The target is the AB hydrolase superfamily protein YdjP from Burkholderiales.

Target sequence: MLDRAPPDPPPHPPRLTGLRGTLNALRNFGLVNLGTPAAGEFDSFTASDGQVVPVYVLGSGPPLVLVHGVGCSHRDWMPVARRLARRHCVLAWDARGHGHCRPVRGSITLARLATDLAEMLDHFGLQRAVLVGHSMGALTLMQYLHLHGTRRVAAVALVDQSPRIVTDDSWRLGLFGGCSAAMLSGLIAGARQDVAEALLNEVGALGGAWLRRQLGVEKALGRMLRRRLGSIDIQPLLDLAESMAQADFRTSLSRLDAPLLVVLGARSPHYAGLPLDAWYRETVKHAQISVYPRAGHSPHVSEPLRFARELERFLDDHA

Starting binder: TRRKVRSSFIAMLAKYLIGILEYELEMGLAEDVEETKIDVSELKEIYNLFKKRLDEHMDSDDDD

Folding the sequences together gives this model.
Amino acid sequence: MLDRAPPDPPPHPPRLTGLRGTLNALRNFGLVNLGTPAAGEFDSFTASDGQVVPVYVLGSGPPLVLVHGVGCSHRDWMPVARRLARRHCVLAWDARGHGHCRPVRGSITLARLATDLAEMLDHFGLQRAVLVGHSMGALTLMQYLHLHGTRRVAAVALVDQSPRIVTDDSWRLGLFGGCSAAMLSGLIAGARQDVAEALLNEVGALGGAWLRRQLGVEKALGRMLRRRLGSIDIQPLLDLAESMAQADFRTSLSRLDAPLLVVLGARSPHYAGLPLDAWYRETVKHAQISVYPRAGHSPHVSEPLRFARELERFLDDHA
Amino acid sequence: TRRKVRSSFIAMLAKYLIGILEYELEMGLAEDVEETKIDVSELKEIYNLFKKRLDEHMDSDDDD
Repeated sequence: MLDRAPPDPPPHPPRLTGLRGTLNALRNFGLVNLGTPAAGEFDSFTASDGQVVPVYVLGSGPPLVLVHGVGCSHRDWMPVARRLARRHCVLAWDARGHGHCRPVRGSITLARLATDLAEMLDHFGLQRAVLVGHSMGALTLMQYLHLHGTRRVAAVALVDQSPRIVTDDSWRLGLFGGCSAAMLSGLIAGARQDVAEALLNEVGALGGAWLRRQLGVEKALGRMLRRRLGSIDIQPLLDLAESMAQADFRTSLSRLDAPLLVVLGARSPHYAGLPLDAWYRETVKHAQISVYPRAGHSPHVSEPLRFARELERFLDDHA
Repeated sequence: TRRKVRSSFIAMLAKYLIGILEYELEMGLAEDVEETKIDVSELKEIYNLFKKRLDEHMDSDDDD
């Protein structure tokens, strides 16, 4: 019974799984008043390896799952989530190693994140959910679809993500049109050895002379950051970066039969100027492709009203 | 393109690490922050300056 050592729970009110499961079912069936968006609340589930995964739940109606990118949390979705919650039961997790999903148990990989997602769907009893993913979250959804298919999926939305970030002579639609496996492998290997100096030097170099001085060893801030960064275990994030670098979902997407919305930022530093929209249109012929002319990597953050309305219209037409 | 890849990789690491520090402060787990009196808001401002400079660099036609 106690042979697992689960991580410490996040500091929020304790939840009773059975009662919360019942309340969520009532929301999913529309048995509670949907006249105004309900205030959100944290729920959670325990993954099969003992990781407690927080899930922010908002609204009532058909289930809609929001999956954030690297270094983000459920909070990045909140402007979108509040609008979607008028007509949906919105579930926005803190992915393993992010937000309140700490401490991390084991490594972070796309496969583990996809398994966490499958176990989330099981825990909340979600039979056919809309899945929305940004960046790392989009790759998590692609990995989920590859492993589990579309049985539990009403529709998919992918935000600003190539199916393969590594480029070569035959594939230029990865990061910047020029991110080789060797470049990324070298960066990951370097960060495994000494992330603090690499990070502080790069921030200083682009931040200018004043910031470089503030980050120097002669300043208390610089000394504190070096001590703190040296004590943080970054290996799970680097395992995730390696997992994303090895991913290639082009074949899996070519076989996708669920409704698909793809949102791209025309000013995304990652993909601007690359015909990634054309590739999606050719490869997933039923996909709806939307390019936001003024958005960067995070259209759902910079233009949340447009994003929420487009997603709702897409779901009205297809799901 | 190589420099853009490196700077973007570092930005990803920085964002992740700031998220850890923010969590630890919210949970009262950050003993070294109390010792140094560092504010996570200050760290976010540093990240935002770095990110702004990176975005300006990415909009450039130069490959530094």

All structures here, and every gain, loss or tie in binding, are computed rather than measured.

## Variant 1: Ile10Phe + Arg53Tyr

With Ile10Phe + Arg53Tyr, binding holds steady, per the model. Phe10 touches the same target residues as the isoleucine: Ala198, Leu199 and Glu202. Tyr53 keeps the arginine's contact with target Leu206, adds Val203 and hydrogen-bonds to Glu202. The binder shifts, trading contacts elsewhere, and the starting sequence remains the working design.

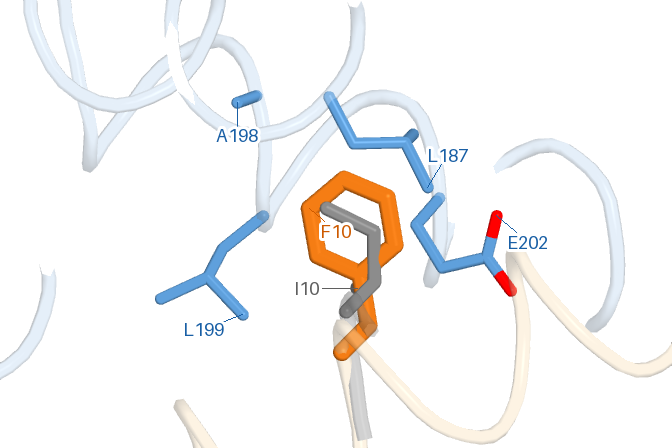
Ile10Phe beside target Ala198, Leu199 and Glu202, with the old side chain gray, the new one orange and target residues blue. Each close-up shows one of several predicted models, with close polar atoms joined by dashes; the text goes by what most predictions agree on, which may be fewer bonds.

## Variant 2: Phe9Arg

Bearing Phe9Arg, the binder is predicted to bind far less strongly. Phe9, on the first helix, lies against the target's Leu187, Ile188 and Ala191. The arginine cannot be placed reliably, but burying a charge in this hydrophobic patch is probably costly. Phe9 stays.

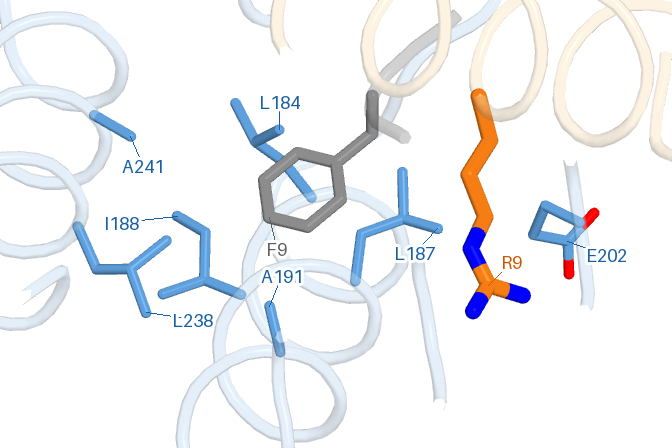
Phe9Arg near target Leu187, Ile188 and Ala191.

## Variant 3: Tyr16Trp + Met27Trp

With Tyr16Trp + Met27Trp installed, the design is expected to be an inferior binder. Trp16 retains the tyrosine's contacts with target His98 and Leu237 and adds Gly71, Ile234 and a hydrogen bond to the Gly97 backbone. Trp27 hydrogen-bonds to target His100, which the methionine only touched, while the binder's Glu26 loses its bond to that histidine. The richer contacts do not explain the decline, and neither mutation is kept.

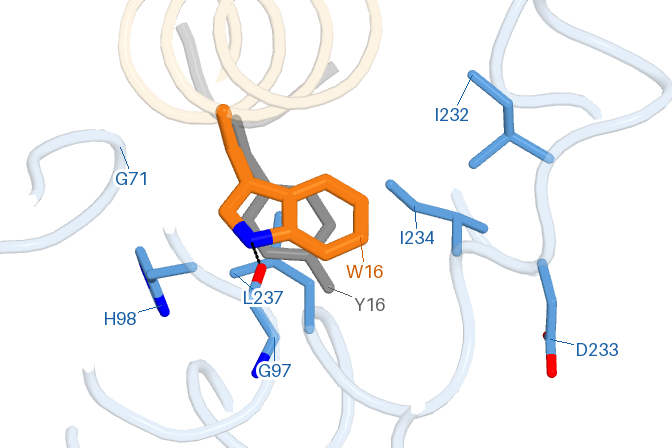
Tyr16Trp among target Gly71, Gly97, His98, Ile234 and Leu237.

## Variant 4: Leu13Phe

Leu13Phe seems to diminish predicted affinity. Leu13 touches target Leu237, and the ring also reaches Ala191, Val195 and Leu238. However, binder Leu17 loses target Ile234, and binder Phe50 loses target Glu202. The extra bulk may unsettle the surrounding packing, and leucine is retained.

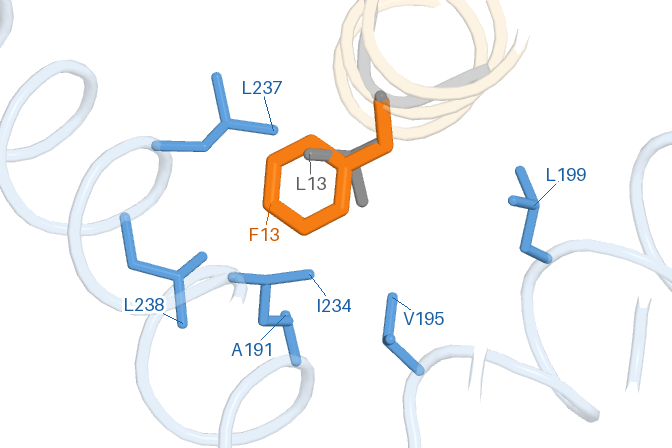
Leu13Phe with target Ala191, Val195, Leu237 and Leu238.

## Variant 5: Ile20Gln

On trying Ile20Gln, modelled binding rises. Ile20 rests against the target's loop residues Arg102 and Ile232. Glutamine preserves the Ile232 contact and hydrogen-bonds to Arg102, so its amide plausibly suits this partly polar site better than a pure hydrocarbon. This becomes the working design.

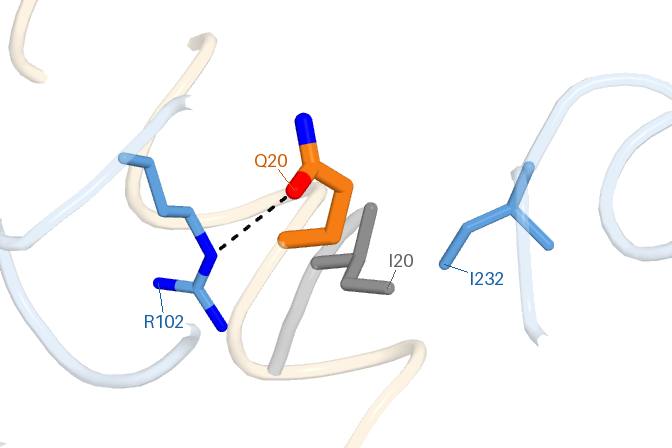
Ile20Gln next to target Arg102 and Ile232.

## Variant 6: Lys4Arg

Carrying Lys4Arg, the binder holds the target with about the same predicted strength. Both long, positive side chains lie against target Phe176, so the swap changes little locally. The working design keeps lysine.

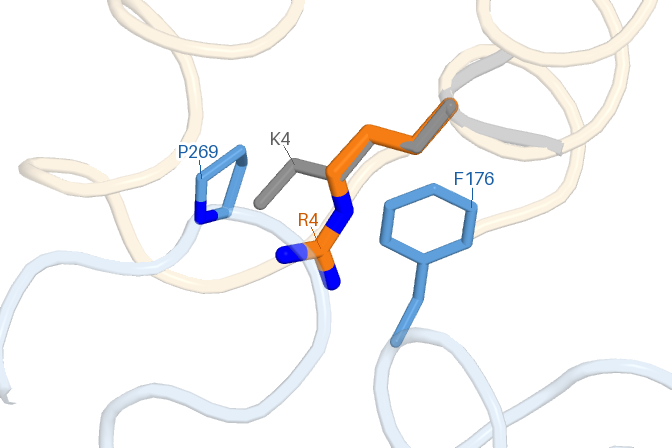
Lys4Arg near target Phe176 and Pro269.

## Variant 7: Ile10Trp + Glu26His

With Ile10Trp + Glu26His in place, the model expects a far poorer binder. Ile10 touches target Glu202 and Val203 in the working design, whereas tryptophan spreads across Ala191, Val195, Ala198, Leu199 and Glu202. His26 gives up the glutamate's salt bridge to target Arg75 and hydrogen bond to His100, and only grazes the surface. Crowding, the lost polar bonds or both could be responsible. Both mutations are dropped.

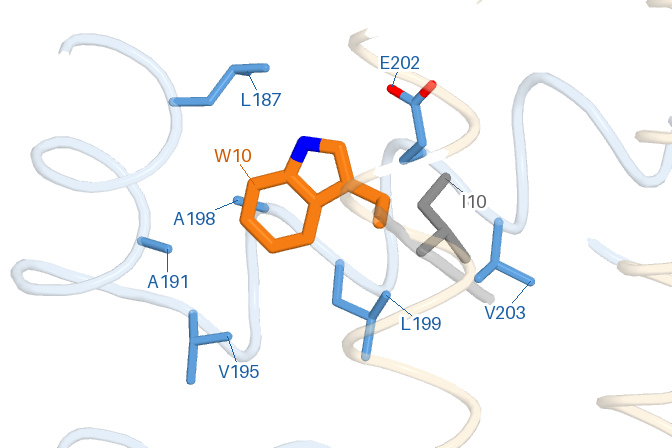
Ile10Trp among target Ala191, Val195, Ala198, Leu199 and Glu202.

## Variant 8: Thr1Ile + Tyr16Gln

Thr1Ile + Tyr16Gln appears to lower computed affinity. Thr1 touches target Phe176 and Gly178, but isoleucine finds no lasting partner. Gln16 hydrogen-bonds to target His98 and keeps Leu237, while losing the tyrosine's contacts with Gly97, Ile232 and Ile234. Either loss of packing could matter, and the working design stands.

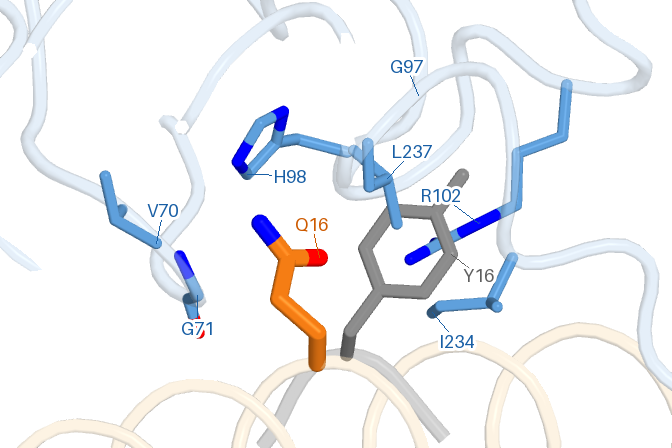
Tyr16Gln with target Gly97, His98, Ile234 and Leu237.

## Variant 9: Tyr16Arg

With Tyr16Arg, binding drops sharply, per the model. Of the tyrosine's packing partners on the target, only Leu237 remains, and the new positive charge sits close to target Arg102. Repulsion probably compounds the loss of the ring, so Tyr16 stays.

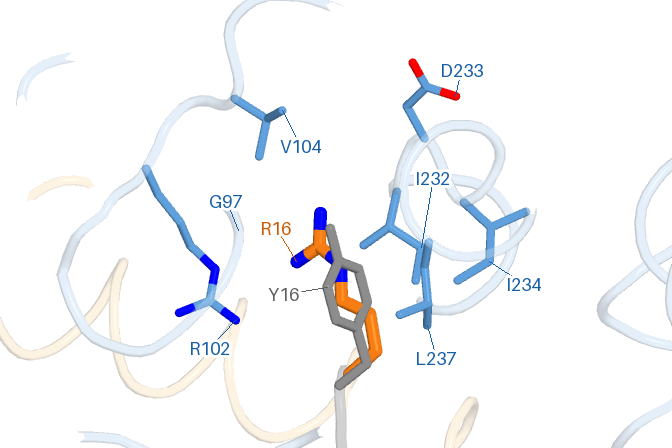
Tyr16Arg near target Arg102, Ile234 and Leu237.

## Variant 10: Ile10His + Glu42Ala

Bearing Ile10His + Glu42Ala, the binder is predicted to bind more strongly. His10 keeps the isoleucine's contact with target Glu202, trades Val203 for Leu199 and hydrogen-bonds to the Ala198 backbone. On the second helix, Glu42 lay against target Leu221, while Ala42 meets Leu225, and binder Glu35 and Ile38 now reach target Met224. The new hydrogen bond may help, as may removing a charge from a hydrophobic surface, but their effects cannot be separated. Both join Gln20 in the working design.

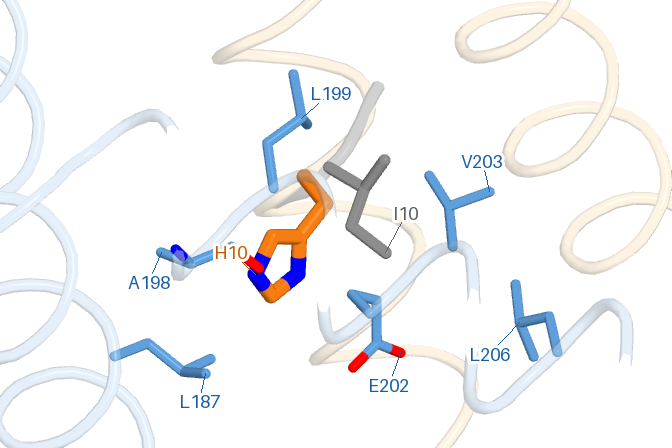
Ile10His beside target Ala198, Leu199 and Glu202.

## Variant 11: Tyr16Lys + Leu21Met

With Tyr16Lys + Leu21Met installed, the computed result is a weaker binder. Lys16 keeps the tyrosine's contacts with target Ile234 and Leu237 and hydrogen-bonds to the Gly97 backbone, but again brings positive charge near Arg102. Met21 retains the leucine's contact with target Arg228 and loses Ile232. Either change could contribute, and neither is carried forward.

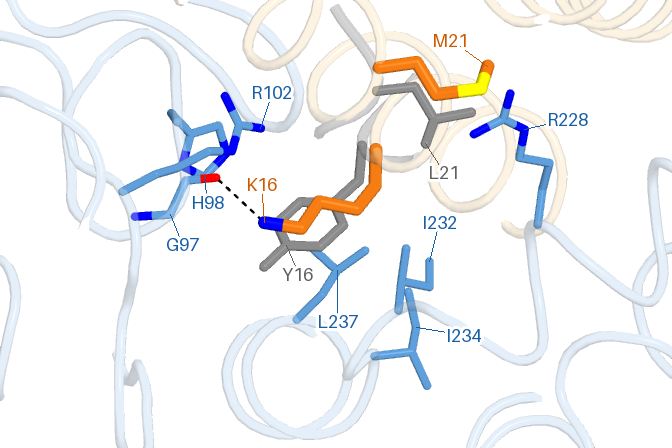
Tyr16Lys + Leu21Met with target Gly97, Arg102, Arg228, Ile232, Ile234 and Leu237.

## Variant 12: Met12Ser + Glu24Gln

Met12Ser + Glu24Gln seems to reduce affinity in the prediction. Met12 nestles against target Val70, Leu237 and Ala241, while the short serine hardly reaches the first two. Binder residue 24 only brushes target Arg228 in either form. Lost hydrophobic packing is the likelier cause, though it was not tested alone. The pair is set aside.

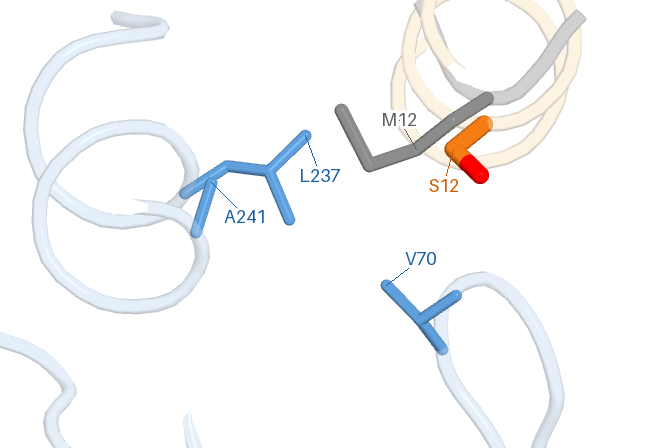
Met12Ser near target Val70, Leu237 and Ala241.

## Variant 13: Arg3Val + Phe9Asn

On trying Arg3Val + Phe9Asn, modelled binding falls steeply. Binder residue 3 has no persistent target contact before or after. Asn9 hydrogen-bonds to the backbone of target Met183 and Leu184, but loses the ring's contacts with Ala191 and Leu238. The binder shifts, breaking its Arg6 salt bridge to target Glu202 and its His10 hydrogen bond. Together with Phe9Arg, this suggests the ring is an anchor. The working design is unchanged.

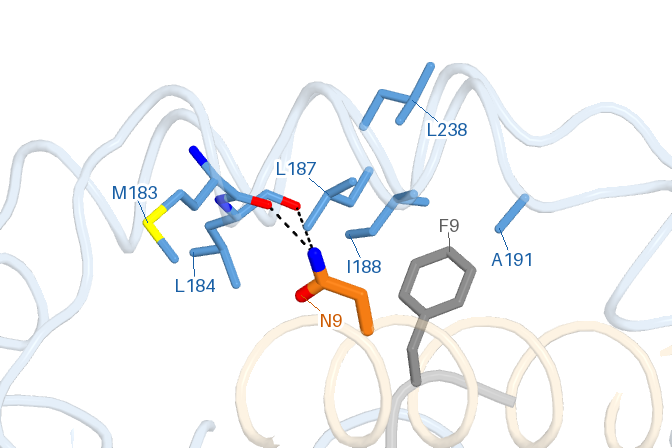
Phe9Asn among target Met183, Leu184, Leu187, Ile188 and Ala191.

## Variant 14: Arg53Ser

Carrying Arg53Ser, the binder binds with essentially unchanged predicted strength. Serine still touches target Leu206 but lacks the arginine's hydrogen bond to its backbone, which evidently contributes little. Arg53 is retained.

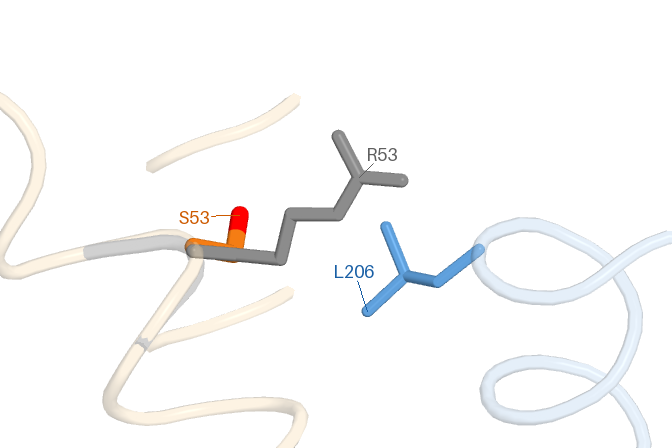
Arg53Ser beside target Leu206.

## What the target wants

The best design carries Ile10His + Ile20Gln + Glu42Ala and is predicted to bind far better than the start, with a confidently modelled interface.

Final binder: TRRKVRSSFHAMLAKYLIGQLEYELEMGLAEDVEETKIDVSALKEIYNLFKKRLDEHMDSDDDD

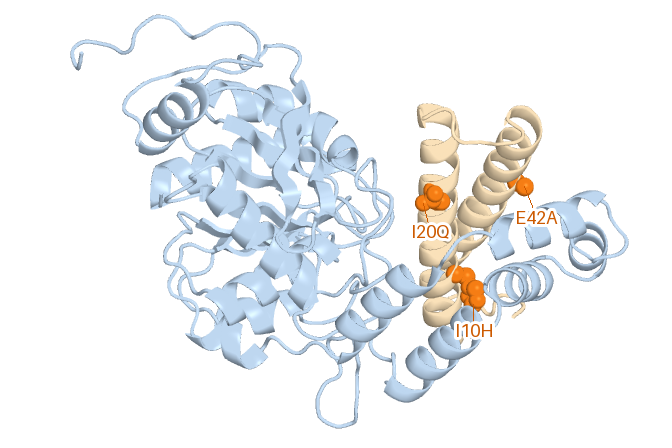
The final complex, with the target pale blue, the binder pale orange and side chains that differ from the start as orange spheres.

The predictions favor a hydrophobic core on the binder's first helix: Phe9 against target Leu187, Ile188, Ala191 and Leu238; Met12 against Val70, Leu237 and Ala241; and leucine rather than phenylalanine at 13. Every variant that replaced binder Tyr16, beside target Ile234 and Leu237, fared worse.

Around this core they favor hydrogen-bonding side chains, most clearly binder Gln20 facing target Arg102. Binder His10, bonded to the target's Ala198 backbone, is favored as a pair with the small Ala42 against target Leu225. Binder positions 4 and 53 tolerate the replacements tried.

The predictions argue against charged or small polar residues at binder position 9, positive charge at 16, and adding bulk simply to touch more of the target.